Minibinder variants against ribonuclease P protein component 4

The target is ribonuclease P protein component 4 from Nitrososphaeria, a subunit of the enzyme that trims precursor tRNAs.

Target sequence: MSFRTKDLARQRVDILIDNALKNARENMGLAQRQALIARRICMKFNIRLPYEKRQLFCRGCKKFIVPGINARVRLGNKPRSVRVKCLGCGHVYLKVVDRKPRC

Starting binder, 85 residues: HSAEERRRERERREREYIDLAIKKLKGWMRLIKRAKMSRGWFLAFRSNYNELMRELEARVKSERNKRHIQRFKREFERFAREILQ

Backbone model:
């Protein structure tokens, strides 16, 4: 697999995600299909999305999520965290604030 | 065990909490900006943002960290004007 082929795949992923965001409010079905294709391209070409774009996918059901439409971002206690709830599948996942040294 | 050491430790933990939340929000802001999103979608995102900021402000004691939050809120307001115009 050439570097140019992977770079073209990355560009297509970016376009699909941008289009999914544009469609999210008015046509979530289309947005979900576009995001699914983008996710499949990432898997096929071994592309790791940057942090910002990984946030657009539920870690439980893998569906496309947008805060304020089909997901909510909240703060959590115990552990101190930033939490994301997928309103579609109900999965809640969290980012813990404290880094954990291996001691 | 000095009171100063406890205050500094609390301030560090607060800052990490704030920065994690800001990092999350900035990721979304960049994507929204690129997607040319509709006014309605932005308003829904802004509602979640406002709720998250209220939660942060309720938890933060350090004046330095409160100013840090206010700086980010000003950045968000500039972003909002850009999206709504």
């Amino acid at each position: 697999m050439s570097f140019r082929t992977k770079d073209l795949a990355r560009q297509r992923v970016d376009i699909l995600i941008d289009n999914a965001l544009k469609n999210a409010r008015e046509n979530m079905g289309l947005a979900q299909r576009q995001a699914l294709i983008a996710r499949r391209i990432c898997m096929k070409f071994n592309i790791r999305l940057p942090y910002e774009k990984r946030q657009l996918f539920c870690r439980g059901c893998k569906k496309f999520i947008v805060p304020g439409i089909n997901a909510r971002v909240r703060l959590g206690n115990k552990p101190r965290s930033v939490r994301v709830k997928c309103l579609g599948c109900g999965h809640v996942y969290l980012k813990v604030v404290d880094r954990k040294p291996r001691c | 065990h000095s009171a100063e050491e406890r205050r500094r430790e609390r301030e560090r933990r607060e800052r990490e909490y704030i920065d994690l939340a800001i990092k999350k929000l900035k990721g979304w802001m960049r994507l929204i900006k690129r997607a040319k999103m509709s006014r309605g979608w932005f308003l829904a995102f802004r509602s979640n943002y406002n709720e998250l900021m209220r939660e942060l402000e309720a938890r933060v004691k350090s004046e330095r960290n409160k100013r840090h939050i206010q700086r980010f809120k000003r950045e968000f307001e500039r972003f909002a004007r850009e999206i709504l115009q």

The site spans target strands bearing the hydrophobic V73, L75 and V82, a loop from V66 to I69, and a helical surface where L21 and L56 lie among the charged D18, E52 and K53. The binder covers it with two helices. Helix 1 places Y17 and L20 over the strands, W28 by the loop and L31 on the helical surface. Helix 2 runs from W41 at the loop to R59 beside target L75.

All structures and changes in binding described here are computational predictions, and none has been checked by experiment. Each design mutates the current lead, which at first is the starting binder.

The first design combines L20K and E51D, and predicted affinity decreases. Binder L20 rests on target V82, K95 and V97, while binder E51 forms a salt bridge with target R74. The variant has no reliable bound model. Lysine would bring charge into a largely nonpolar contact, and the shorter aspartate might not reach the arginine, so either could be responsible.

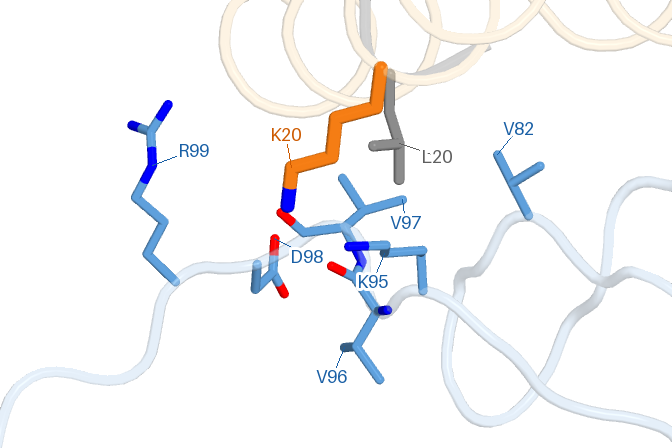
L20K overlaid on the lead's pose near target V82, K95 and V97, with the old side chain gray, the new one orange and target residues blue. These views use one predicted model apiece and draw its polar contacts as dashes; the description keeps to bonds found in a majority of the models.

With E14W and G27K, the binder is predicted to bind more weakly. In the lead, E14 only grazes target R80, and G27 just reaches target E52 and Q55. Both replacements add bulk that may not fit, but the variant's placement is too uncertain to show a clash.

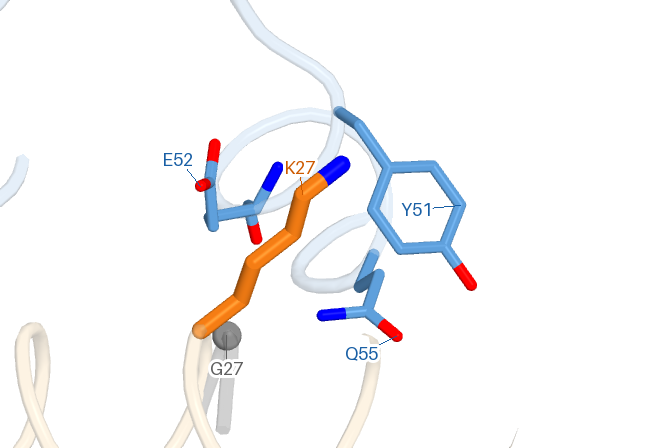
G27K on the lead's pose, beside target Y51, E52 and Q55.

Pairing A21Q with N48H is predicted to diminish binding. Binder A21 makes marginal contact with target V82, whereas N48 lies against target V73 and hydrogen-bonds to its backbone. A histidine ring may be unable to reproduce the amide's geometry, although the new contacts are unresolved and A21Q could also contribute.

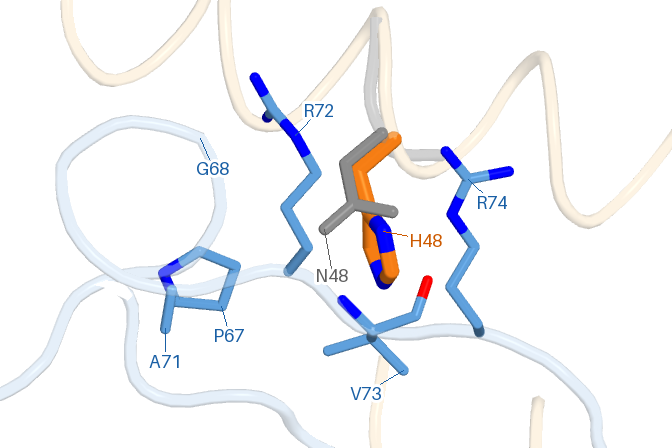
N48H superimposed on the lead's pose, with target G68, R72 and V73.

Predicted affinity also decreases with G27A and F45M. Binder G27 skirts target E52 and Q55, and binder F45 brushes target P67 and G68. No dependable complex emerges for the variant, and these light contacts do not explain the loss.

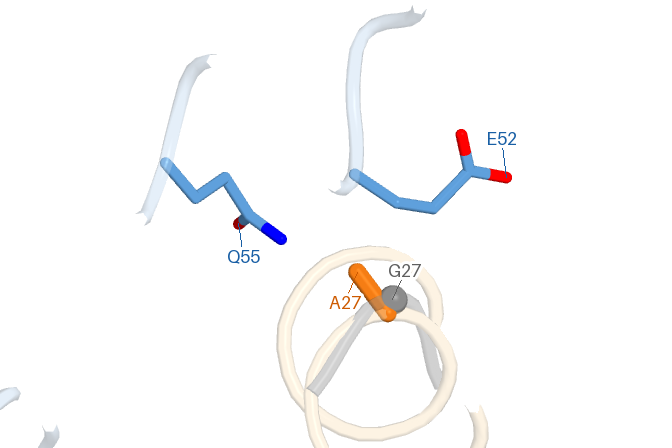
G27A placed on the lead's pose next to target E52 and Q55.

W28K alone is predicted to diminish binding. The binder's tryptophan spreads across target Q55, L56, V66 and P67. The lysine cannot be placed with confidence, but a flexible, charged chain is probably a poor substitute for a broad ring on this mostly nonpolar patch.

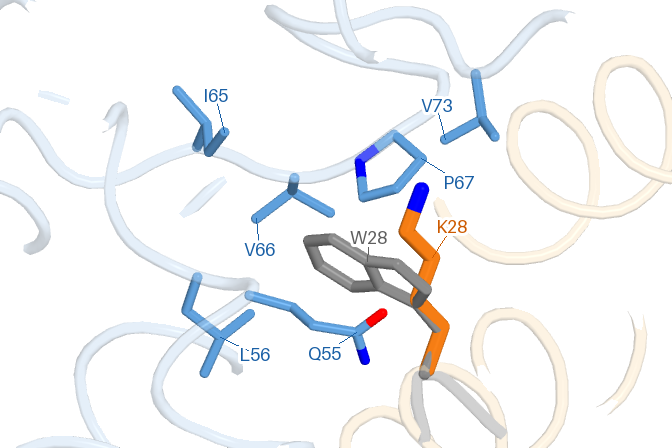
W28K overlaid on the lead's pose among target Q55, L56, V66 and P67.

The R34V design is predicted to bind more weakly. Binder R34 has only a glancing contact with target K53, and the variant's binding geometry is uncertain, so the contacts offer no clear cause. Valine's low preference for helices is one possibility.

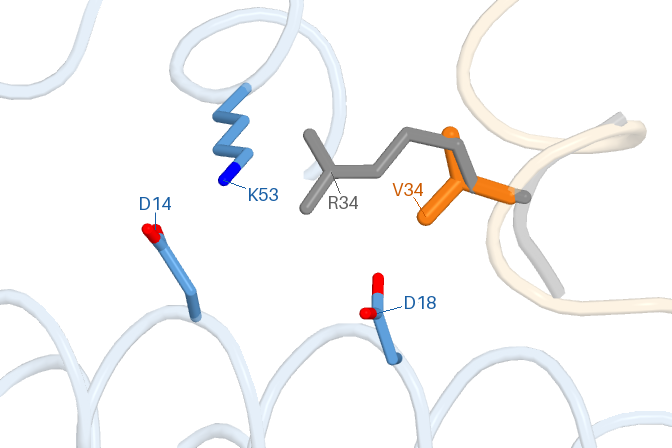
R34V on the lead's pose, with target D14, D18 and K53.

R30L leaves predicted affinity essentially unchanged. Binder R30 both lies against target E52 and forms a salt bridge with it, while leucine keeps only the packing. The charge pair therefore seems dispensable when that packing remains. The starting binder stays the current lead.

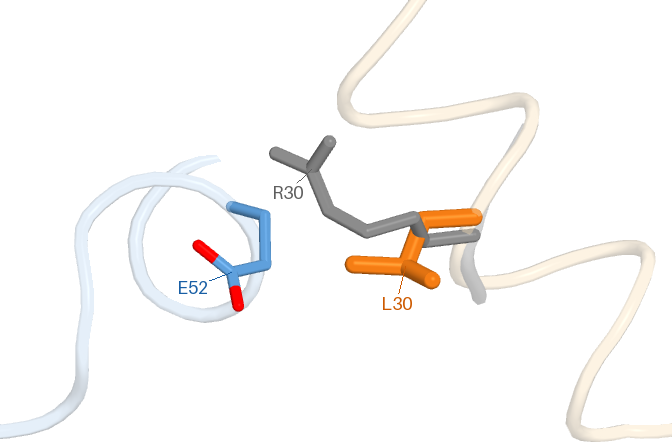
R30L beside target E52.

Together, A21V and A35S are predicted to boost binding greatly. Binder V21 lightly touches target L75 as well as V82, and S35 trades alanine's packing on target L21 for a faint contact with K22. Elsewhere, binder E9 gains a salt bridge to target R102 and binder M37 settles on target K22, while binder E51 loses target R74. The local changes are small for such a gain, which may reflect a wider adjustment of the interface. Both mutations carry forward in the new lead.

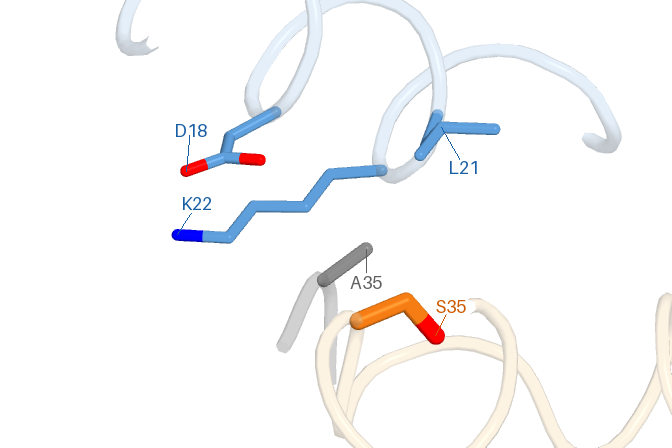
A35S near target D18, L21 and K22.

Adding R34Y and A44L sharply decreases predicted affinity. In this lead, R34 forms a salt bridge with target D18, despite the nearby positive charge of target K53, and A44 sits on target G68. The variant yields no trustworthy pose. Tyrosine cannot keep the charge pair, and leucine may be too large to lie so close to the loop.

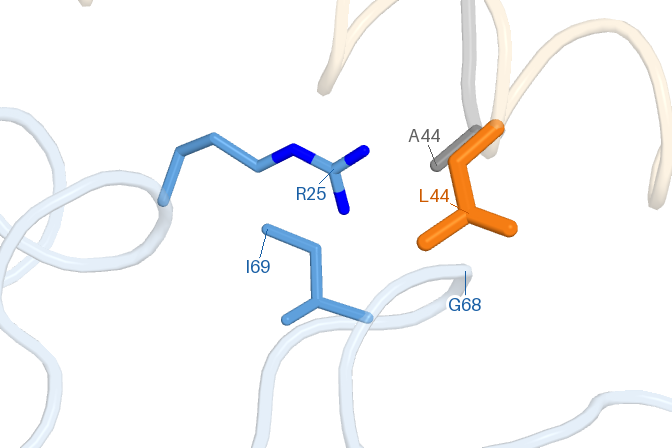
A44L superimposed on the lead's pose by target R25, G68 and I69.

The design carrying V21I and M37L is predicted to bind far more weakly. Binder V21 borders target L75 and V82, and M37, in the binder's loop, leans on target K22. Both mutations preserve hydrophobicity, so shape may matter, but without a reliable model the size of the loss is unexplained.

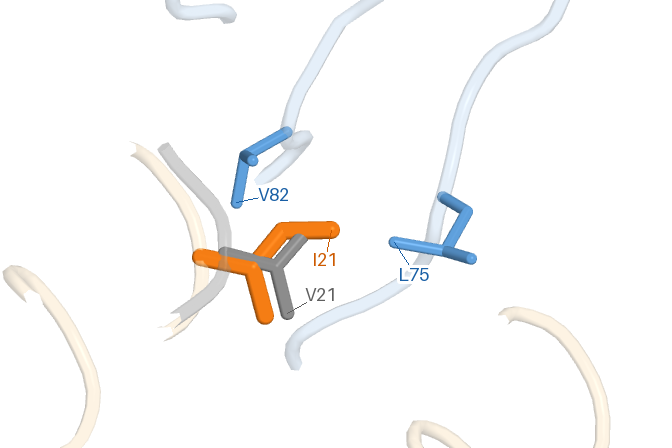
V21I with target L75 and V82.

With Y17L and S35A, predicted affinity increases. Binder L17 keeps the tyrosine's packing on target L75 and V97, but gives up contact with R80 and S81 and hydrogen bonds to the G76 and S81 backbone. The restored A35 grazes target L21. Binder R13 now lies against target R80, and binder E9 loses its bridge to target R102. Hydrophobic contact may be enough at position 17, though alanine's helix preference could also help. This design becomes the current lead.

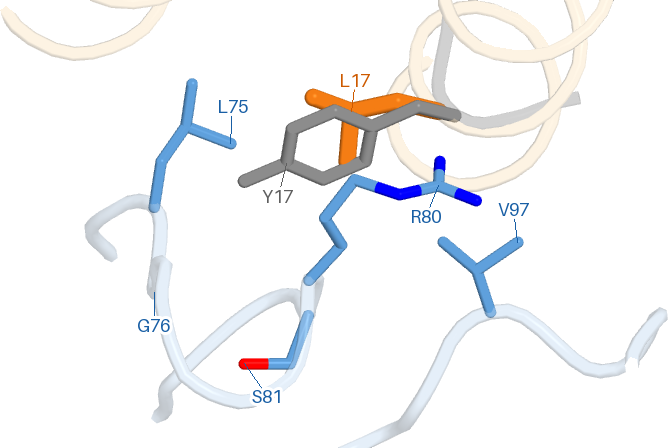
Y17L among target L75, G76, R80, S81 and V97.

R13Y with V21M is predicted to diminish binding greatly. Binder Y13 contacts target R80, V97 and R99 and removes a close pairing of positive charges, but the backbone hydrogen bond to R80 disappears. Binder M21 presses more fully on target L75 and V82, while binder L20 loses target V97. The new side chains may be making their contacts at the expense of the existing fit.

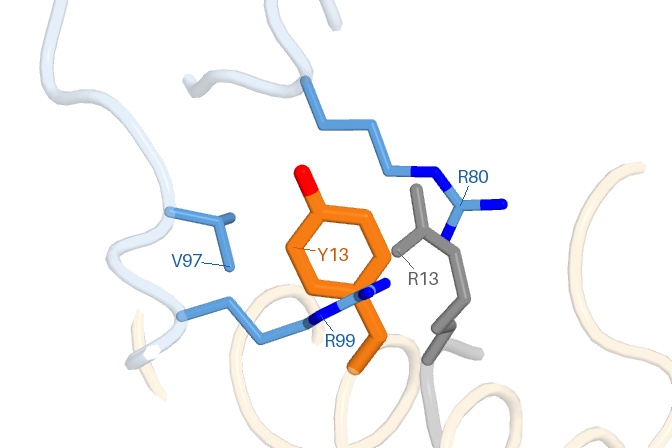
R13Y beside target R80, V97 and R99.

A large decrease in predicted affinity follows R13I and G27K. Binder I13 still touches target R80 but lacks the backbone hydrogen bond, and K27 reaches target Y51. Binder W28 gains a hydrogen bond to target Q55 and A35 rests on target L21, yet R34 loses its salt bridge to target D18. The lost polar interactions may outweigh the additions, though neither mutation can be singled out.

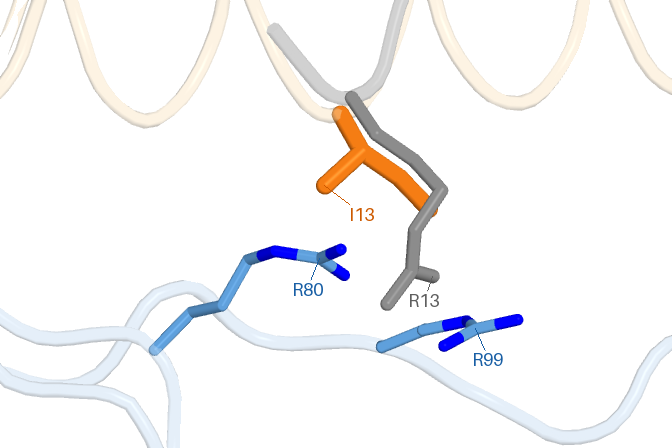
R13I near target R80 and R99.

The combination of R30T and R34G is predicted to bind more weakly. The binder's arginines form salt bridges with target E52 and D18, respectively, and neither replacement holds a steady contact. Since R30L was tolerated in the starting binder, the E52 bridge alone is an unlikely explanation. Lost packing, the missing D18 bridge and glycine's flexibility in a helix are all plausible causes.

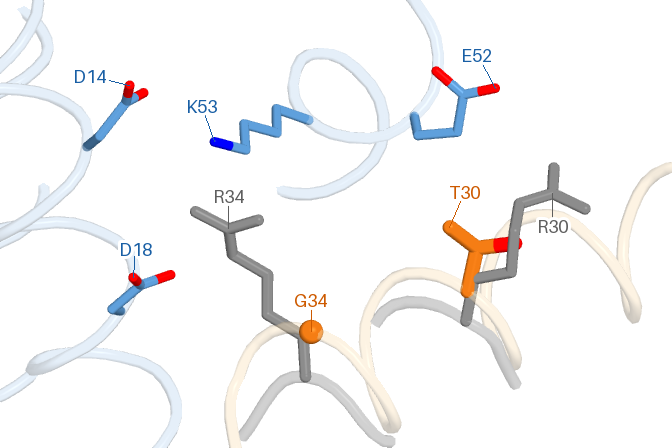
R30T and R34G with target D14, D18, E52 and K53.

For K24H and F45I, predicted affinity decreases. Binder K24 hydrogen-bonds to target Y51 and Q55, whereas histidine keeps only the Y51 bond and adds packing on target V82 and K95. Binder I45 meets target P67 as phenylalanine does. Binder W28 also loses contact with target Q55, so a looser hold on that glutamine may contribute.

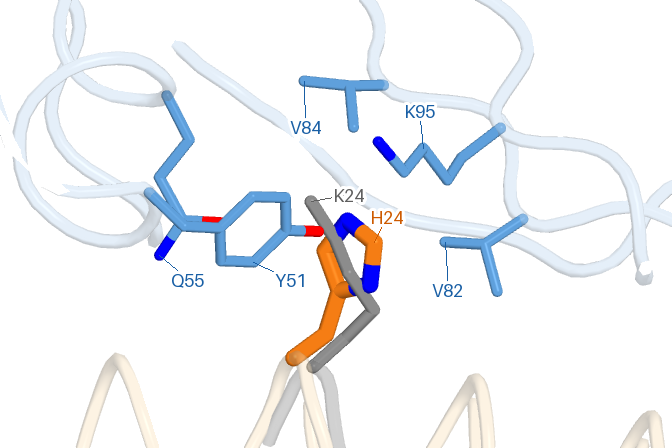
K24H among target Y51, Q55, V82 and K95.

Introducing E16Q and R59Q is predicted to diminish binding. Binder Q16 stays on target V97 but loses the salt bridge to R80 and the contact with R99. Binder R59 lies along target L75 and hydrogen-bonds to N77 and the G76 backbone, a region the shorter glutamine hardly reaches. Binder R13 also loses its bond to target R80, and L20 leaves target V97. Although A35 gains packing on target L21, the opposite end of the interface appears less well secured.

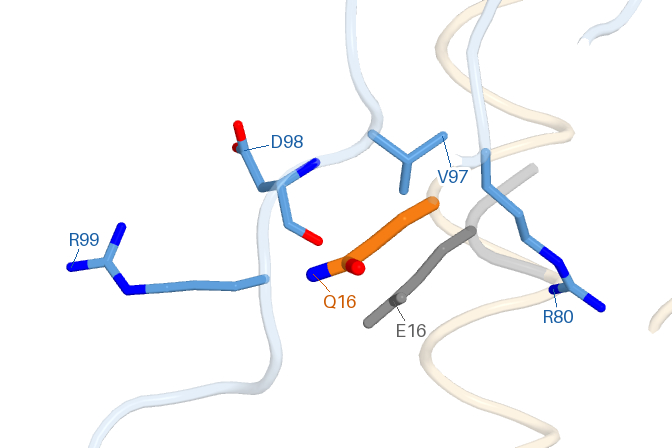
E16Q next to target R80, V97 and R99.

With W28N, the binder is predicted to bind much more weakly. In the current lead, W28 covers target Q55, P67, V73 and V84, of which asparagine retains only P67. Binder L20 and N48 lose packing on target V97 and V73, respectively, and binder E16 comes near the like-charged target D98. As with W28K, the result suggests that the large ring helps seat the interface.

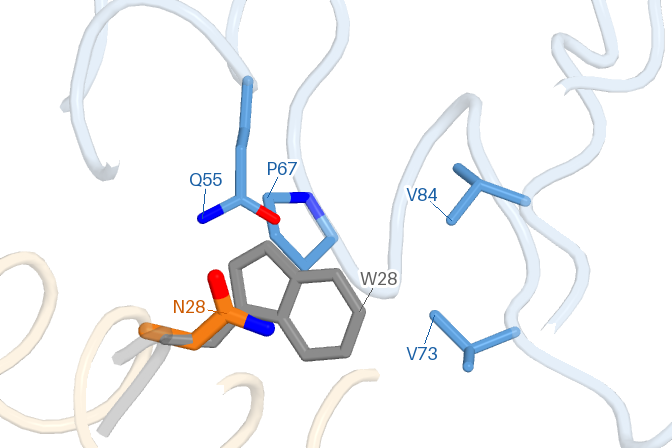
W28N with target Q55, P67, V73 and V84.

W41G is predicted to boost binding. Binder W41 packs against target L21, V66 and I69 and hydrogen-bonds to the P67 backbone, while glycine only skims target R25, E26 and I69. Elsewhere, binder R34 gains a salt bridge to target D14 and A35 meets target D18, although binder R12 approaches the positive target R102. The local losses cannot explain the gain, but removing the bulky ring may let helix 1 settle against the target's aspartates. The mutation is kept.

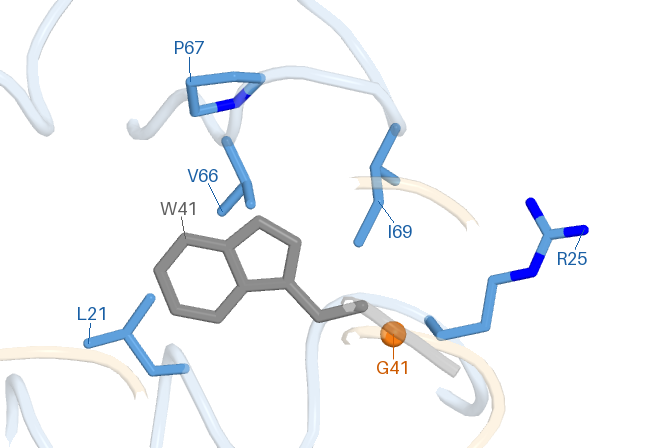
W41G near target L21, R25, V66, P67 and I69.

This last design is the best overall. It differs from the start by Y17L, A21V and W41G, has a confidently modelled interface, and is predicted to bind far more tightly than the starting binder.

Final sequence: HSAEERRRERERRERELIDLVIKKLKGWMRLIKRAKMSRGGFLAFRSNYNELMRELEARVKSERNKRHIQRFKREFERFAREILQ

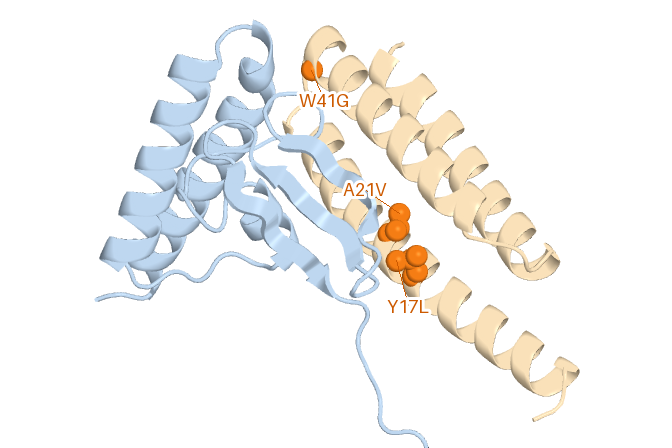
The final complex, with the target pale blue, the binder pale orange and side chains that differ from the start as orange spheres.

The predictions favor a binder with a hydrophobic face on helix 1: L17 and L20 over target L75, V82 and V97, valine at 21, and tryptophan at 28 against target Q55, P67 and V73. Support for W28 comes from single mutations, whereas L17 and V21 each arrive with a partner. Binder L31, L52 and L56 add packing and E55 pairs with target R74, but these positions are untested.

Around that face, the predictions favor keeping binder R34 opposite target D14 and D18, K24 by target Y51 and Q55, R13 and E16 by target R80, and N48 and R59 bonded to the target backbone. Most of this evidence comes from paired mutations. Position 30 accepts arginine or leucine, and the binder's loop fares better in designs that retain M37.

Small side chains are preferred at binder position 41 and, less certainly, at 27 and 44. The changes to avoid, on these predictions, are trading the ring at 28 for a polar side chain, removing the arginine at 34, putting charge at 20, and going larger than valine at 21.